The target is a DNA-binding protein from an Aerophobetes bacterium.

Target sequence: MEWFKGGQIEDIIFLRLDYGDDIHKCIEEVARKEDIQTGVIVSGIGTVDKARMHSITHTDFPPHDDQFVEVYGPIEVAGIHGVIADYKPHMHFTFYDYIHRETKAGHLEPGCRSLYLCEIVILKIKGSPLTRIPHPENKVMQLKKKEEGK

Starting binder: METKTYEADTLDELAALILADLDDIDAMEIIRSGDSLTVNMKSAGYIVTAFKNKDGKYVVIIER

Structure prediction before any mutation:
Amino acid sequence: MEWFKGGQIEDIIFLRLDYGDDIHKCIEEVARKEDIQTGVIVSGIGTVDKARMHSITHTDFPPHDDQFVEVYGPIEVAGIHGVIADYKPHMHFTFYDYIHRETKAGHLEPGCRSLYLCEIVILKIKGSPLTRIPHPENKVMQLKKKEEGK
Amino acid sequence: METKTYEADTLDELAALILADLDDIDAMEIIRSGDSLTVNMKSAGYIVTAFKNKDGKYVVIIER
């Protein structure tokens, strides 16, 4: 286990996605344009007509071979949460598939298309730049401090 | 169409199988992204699952 002080909230960004906007691509674009090297996606809601995710398929360690799932139809996105490190969002979401009447959750991938709208709130963090580095033995991407500030 | 399963030894071979069948499965296109495939369906109500099975073969399942 490892933890880091997160610094301070520099700004709060409200993001509205419109019809056809890709959730992952738009968040990544805002991270670059607003210089969000480190951030927290504290809230995300909306509707999509396509959801794309990957999910684990076993309990073996080290992890291997995930599956990718795409769901087509009217979908309610009940929650998006994540951490931006080194401008890269890592997000999970929970959504309800109205056609199959089923709740799903997973790692949010590029390919989720906003239907009516999505609303997302991002905290921009300063004073504690984070990154992700592969673990030397198992290659799992680990959240780390990018530099010790000198 | 209820369920359609494709499998192949490589992603290129898998993409070729699905590409040859696009009209039959109501799909618009396929896109390779790294070690995965995206199969863009024309209409709502599909679930597309992509994974690698125990034999090391790449699999796509399309269901409605």

Every structure and binding outcome here is a computed prediction, with no experimental measurement behind it.

## Gly45Ser

The binder's Gly45 pairs backbone to backbone with target Tyr72 and hydrogen-bonds to target His100. What is the likely effect of Gly45Ser?

A large loss in predicted binding. The variant cannot be placed reliably on the target. Perhaps even a small side chain crowds this close backbone pairing.

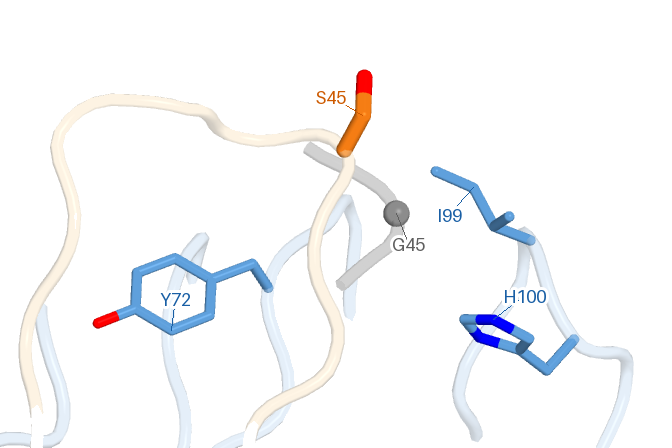
Gly45Ser is overlaid on the earlier pose near Tyr72, Ile99 and His100, with the old residue gray, the new orange and the target blue. Dashes in these pictures mark polar contacts in a single prediction; a bond that most other predictions lack is treated as absent in the text.

## Thr38Tyr + Gly45Ile

The binder's Thr38 only grazes target Lys50, Arg52 and Glu70, while Gly45 pairs with target Tyr72. Is Thr38Tyr + Gly45Ile good or bad news?

Bad news: predicted binding falls sharply, and no dependable pose emerges. Losing glycine may be enough, though tyrosine's share is unknown.

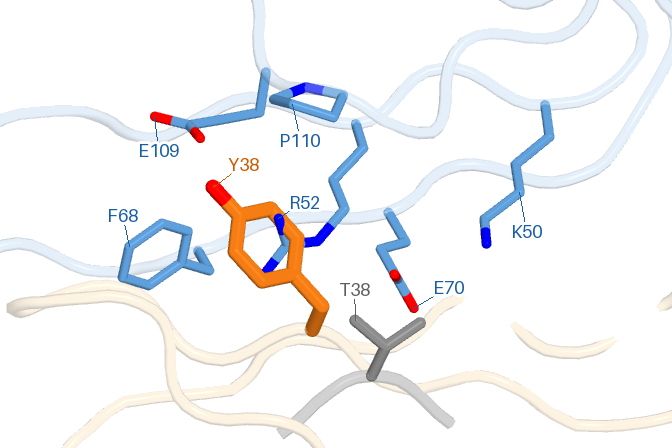
Thr38Tyr is overlaid on the earlier pose near target Lys50, Arg52 and Glu70.

## Ile47Thr

Ile47, on the binder's fourth strand, rests against target Val71 and His100. Does the binder bind better with Ile47Thr?

No, it is predicted to bind worse, and its placement becomes uncertain. Smaller, more polar threonine probably covers this patch less well.

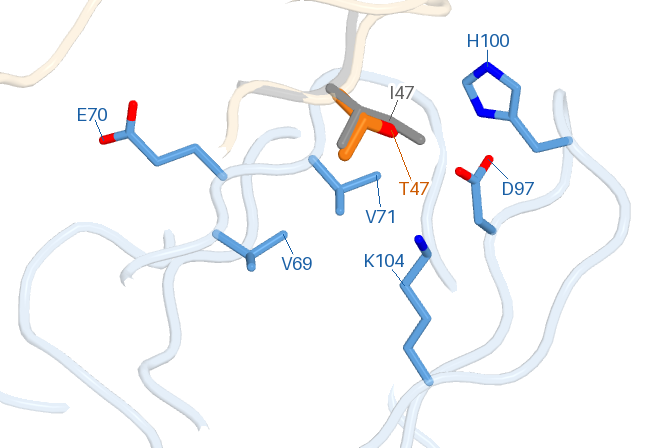
Ile47Thr is shown with target Val71 and His100.

## Met41Lys

The binder's loop residue Met41 lies against the ring of target Tyr72. Does the Met41Lys variant hold on more tightly?

Seemingly not; its modelled grip loosens greatly, leaving no trustworthy pose. Lysine is similarly long, but its charged tip may be a poor substitute for methionine's nonpolar end.

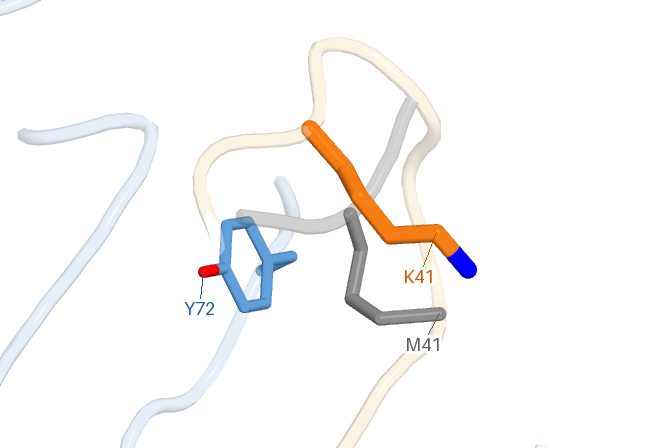
Met41Lys is shown with target Tyr72.

## Ser43Met + Ile47Asn

The binder's loop residue Ser43 brushes target Tyr72, and Ile47 covers target Val71 and His100. How does Ser43Met + Ile47Asn alter recognition?

Predicted recognition worsens greatly, with no convincing arrangement of the pair. A polar residue again seems ill-suited to position 47, but the methionine could also contribute.

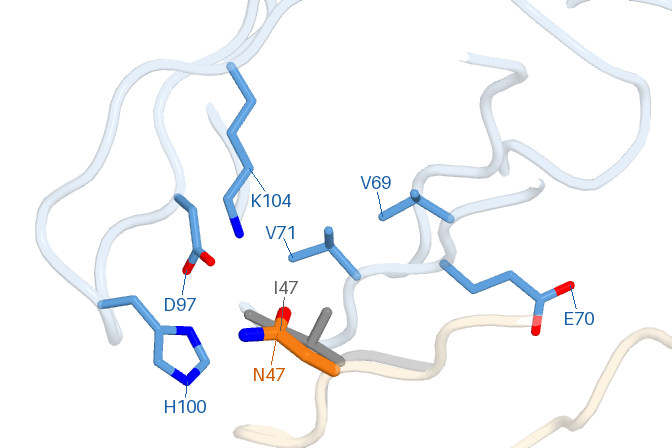
Ile47Asn is shown with target Val71 and His100.

## Gly45Thr + Arg64Ser

Gly45 pairs with target Tyr72, while the binder's last residue, Arg64, skims target His100. A colleague asks whether Gly45Thr + Arg64Ser binds more poorly or more strongly than the running best. Which is it?

Far more poorly, by prediction, and without a settled pose. Arg64Ser is not isolated, but the result fits a need for glycine at 45. The starting binder remains the running best.

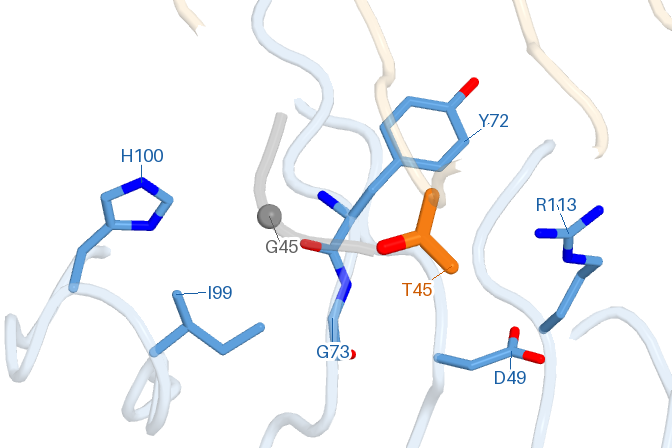
Gly45Thr is overlaid on the earlier pose near target Tyr72, Ile99 and His100.

## Thr38Ser + Ala50Gln

The binder's Thr38 sits loosely by target Lys50, Arg52 and Glu70, and its Ala50 pairs backbones with target Phe68. What is the likely effect of Thr38Ser + Ala50Gln?

A gain in predicted binding, and both replacements enter the running best. Ser38 hydrogen-bonds to target Lys50 and Glu70, while Gln50 keeps the backbone pairing and leans on target Phe68. Either could explain the gain.

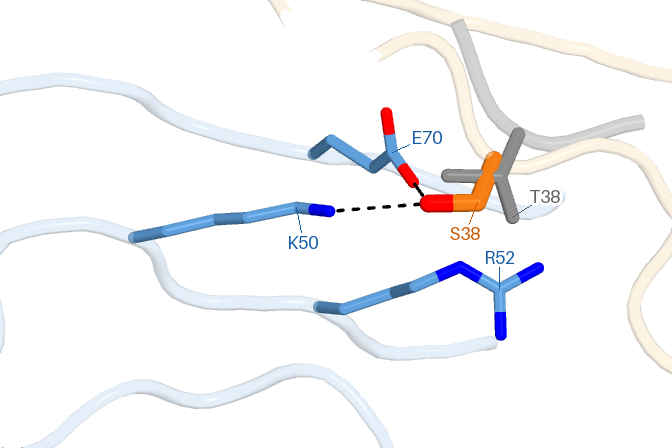
Thr38Ser is shown with target Lys50, Arg52 and Glu70.

## Leu37Ile + Thr49Leu

The backbone of the binder's Leu37 hydrogen-bonds to target Arg52, and Thr49 rests on target Gln67. Is Leu37Ile + Thr49Leu welcome or unwelcome news?

Unwelcome: predicted binding suffers. Ile37 loses the hydrogen bond, and Leu49 meets target Val69 instead of Gln67. Altered branching may shift these strands, though neither replacement can be singled out.

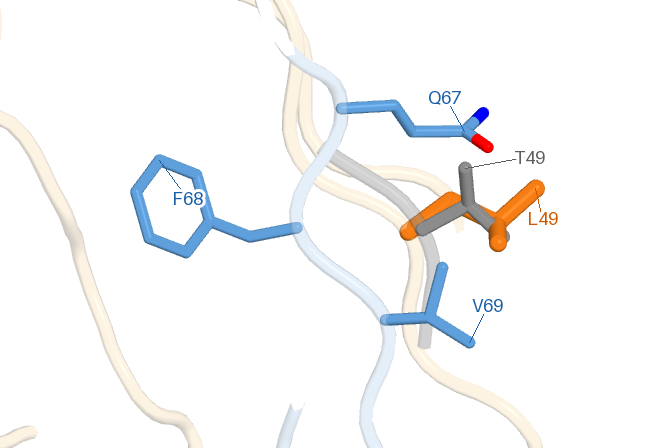
Thr49Leu is shown with target Gln67, Phe68 and Val69.

## Ser38Asp

The binder's Ser38 hydrogen-bonds to target Lys50 and Glu70, which carry opposite charges. Does the binder bind better with Ser38Asp?

Yes, it is predicted to, and this becomes the running best. Asp38 forms a salt bridge with target Lys50 and lies against Arg52, attractions that apparently outweigh the like charge of nearby Glu70.

Other contacts shift too. The binder's Asn40 takes over Val39's backbone bond to target Tyr72, Val48 settles against target Glu70, and Phe51 leaves target Gln67.

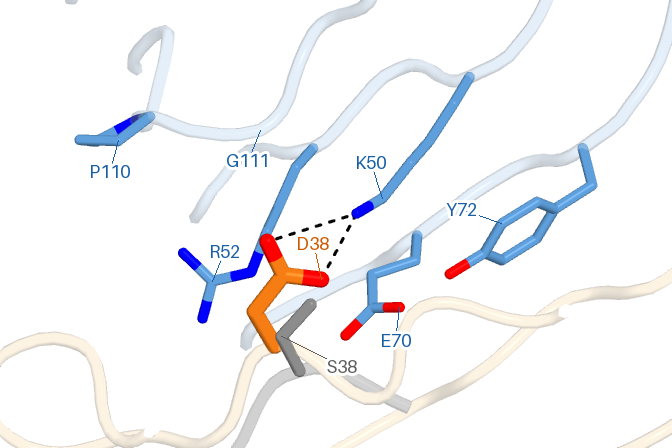
Ser38Asp is shown with target Lys50, Arg52 and Glu70.

## Asn40Arg + Ala44Met

In the binder's loop, Asn40 hydrogen-bonds to target Tyr72 and Arg113, while Ala44 lightly meets target Tyr72, Gly73 and Ile99. Does Asn40Arg + Ala44Met hold on more tightly?

Seemingly not; the predicted grip is much looser and the pose unreliable. Arginine may be repelled by target Lys50 and Arg113, or methionine may crowd the loop.

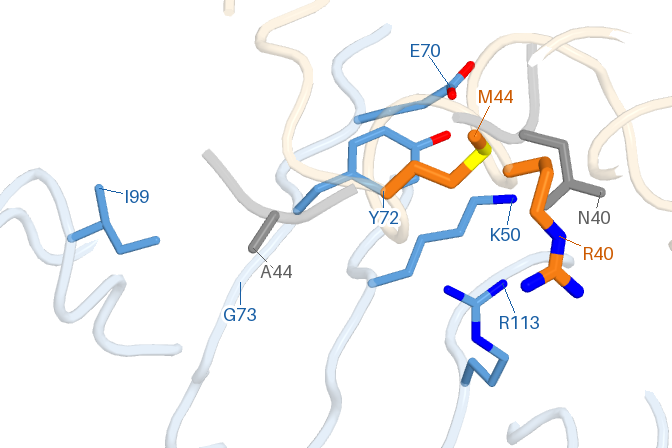
Asn40Arg + Ala44Met is overlaid on the earlier pose near target Lys50, Tyr72, Ile99 and Arg113.

## Ser43Thr

The binder's Ser43 has only glancing contact with target Tyr72. How does Ser43Thr alter recognition?

Predicted recognition worsens. Threonine makes the same faint contact, so the contacts do not explain the loss.

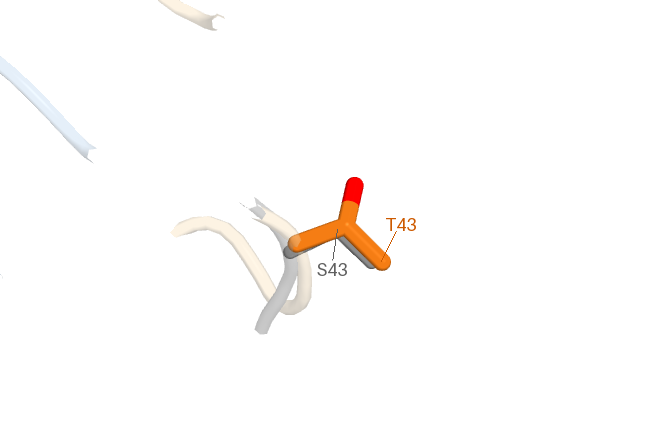
Ser43Thr is shown with no target residue close enough to draw.

## Val39Arg + Met41Val

The binder's Val39 now bonds through its backbone to target Glu70, while Met41 both hydrogen-bonds to and rests on target Tyr72. Colleagues disagree over whether Val39Arg + Met41Val binds more poorly than the running best. Does it?

Yes, much more poorly in the prediction, despite new contacts. Arg39 lies against target Glu70 and makes backbone bonds to Lys50 and Tyr72. Val41 still touches target Tyr72 and bonds to Arg113, and Asp38 gains a salt bridge with target Arg52.

However, binder positions 40 and 41 lose their backbone bonds to target Tyr72. The rearranged loop may fit less well overall.

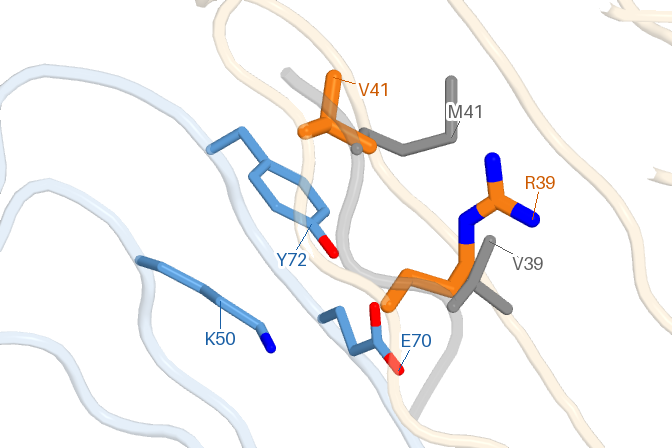
Val39Arg + Met41Val is shown with target Lys50, Glu70 and Tyr72.

## Met41Leu

The binder's Met41 engages target Tyr72 through backbone and side chain. What is the likely effect of Met41Leu?

A large predicted loss, with no credible pose. Leucine is also nonpolar, so that alone seems insufficient. With lysine and valine in mind, the site appears to want a side chain that is both uncharged and unbranched.

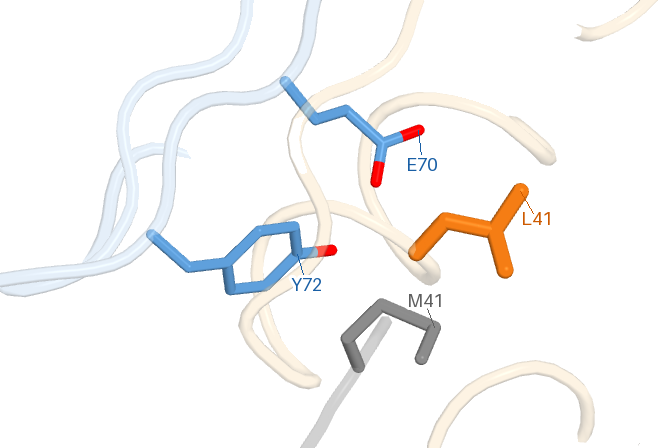
Met41Leu is overlaid on the earlier pose near target Glu70 and Tyr72.

## Asp35Lys + Ala44Pro

Asp35, on the binder's third strand, has no lasting target contact, and Ala44 grazes target Tyr72, Gly73 and Ile99. Is Asp35Lys + Ala44Pro good or bad news?

Good news: predicted binding rises, and both join the running best. Their contacts are unchanged and offer no explanation. Proline might stiffen the loop, or the charge reversal might help.

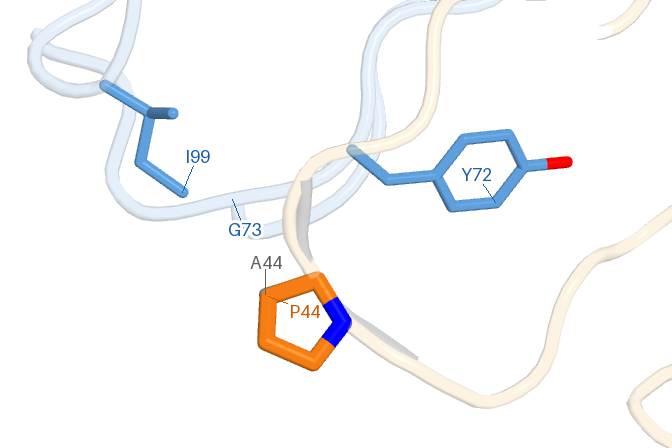
Ala44Pro is shown with target Tyr72, Gly73 and Ile99.

## Leu37Ala + Gln50His

The binder's Leu37 makes a backbone bond to target Arg52, and Gln50 pairs with target Phe68. Does the binder bind better with Leu37Ala + Gln50His?

No, it is predicted to bind far worse. His50 keeps the pairing and touches target Phe68, but Ala37 loses the bond to target Arg52, as isoleucine did. Leucine may hold its strand in place, although histidine could share the blame.

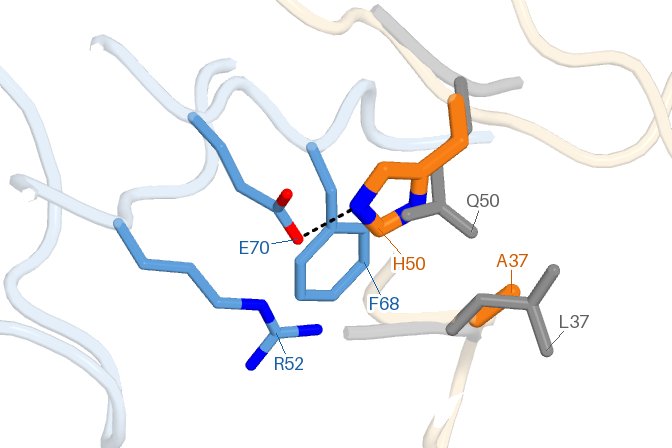
Leu37Ala + Gln50His is shown with target Arg52, Phe68 and Glu70.

## Asn40Asp

The binder's Asn40 hydrogen-bonds to target Lys50 and, through its backbone, to target Tyr72. Does the Asn40Asp variant hold on more tightly?

Seemingly not; its predicted grip loosens. Asp40 forms salt bridges with target Lys50 and Arg113 but gives up the Tyr72 bond. Exposed charge pairs may not repay that loss.

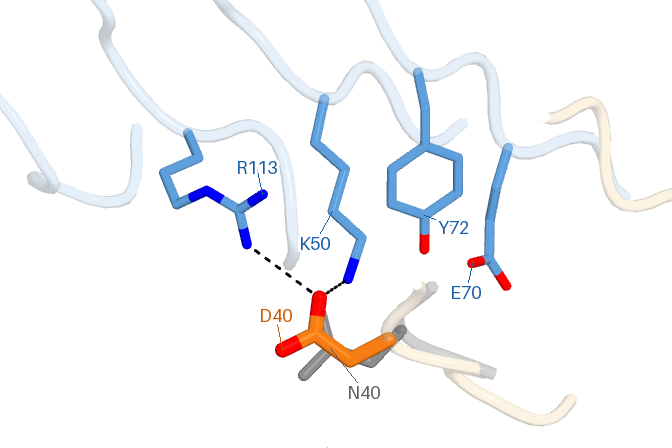
Asn40Asp is shown with target Lys50, Tyr72 and Arg113.

## What the target wants

The overall best carries Asp35Lys + Thr38Asp + Ala44Pro + Ala50Gln. It is predicted to bind far better than the starting binder, with a confidently modelled interface.

Final binder: METKTYEADTLDELAALILADLDDIDAMEIIRSGKSLDVNMKSPGYIVTQFKNKDGKYVVIIER

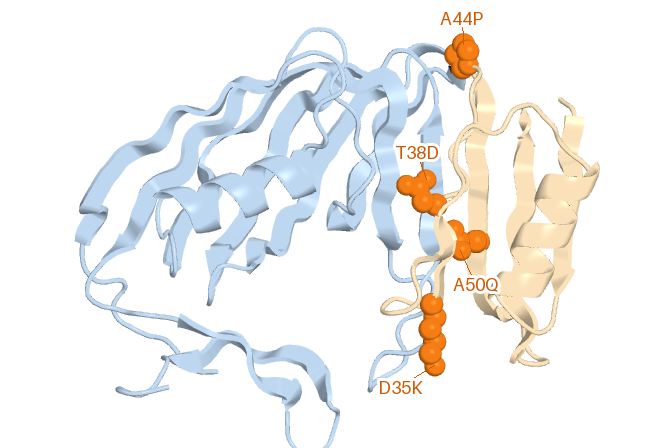
The final complex shows the target pale blue, the binder pale orange and the changed side chains as orange spheres.

The predictions favor a binder strand, residues 45 to 50, paired backbone to backbone with target Phe68, Glu70 and Tyr72. They favor glycine at binder position 45, nonpolar isoleucine at 47 against target His100, and flexible methionine at 41, which joins Tyr46 against target Tyr72.

Near the target's Lys50 and Arg52, they favor a short acidic side chain at binder position 38, neutral asparagine at 40, and leucine at 37. Lys35, Pro44 and Gln50 belong to favored variants, but their individual value is unknown.

The predictions argue against any side chain at 45, polar residues at 47, charge or branching at 41, threonine at 43, and salt bridges gained at the cost of backbone bonds to target Tyr72.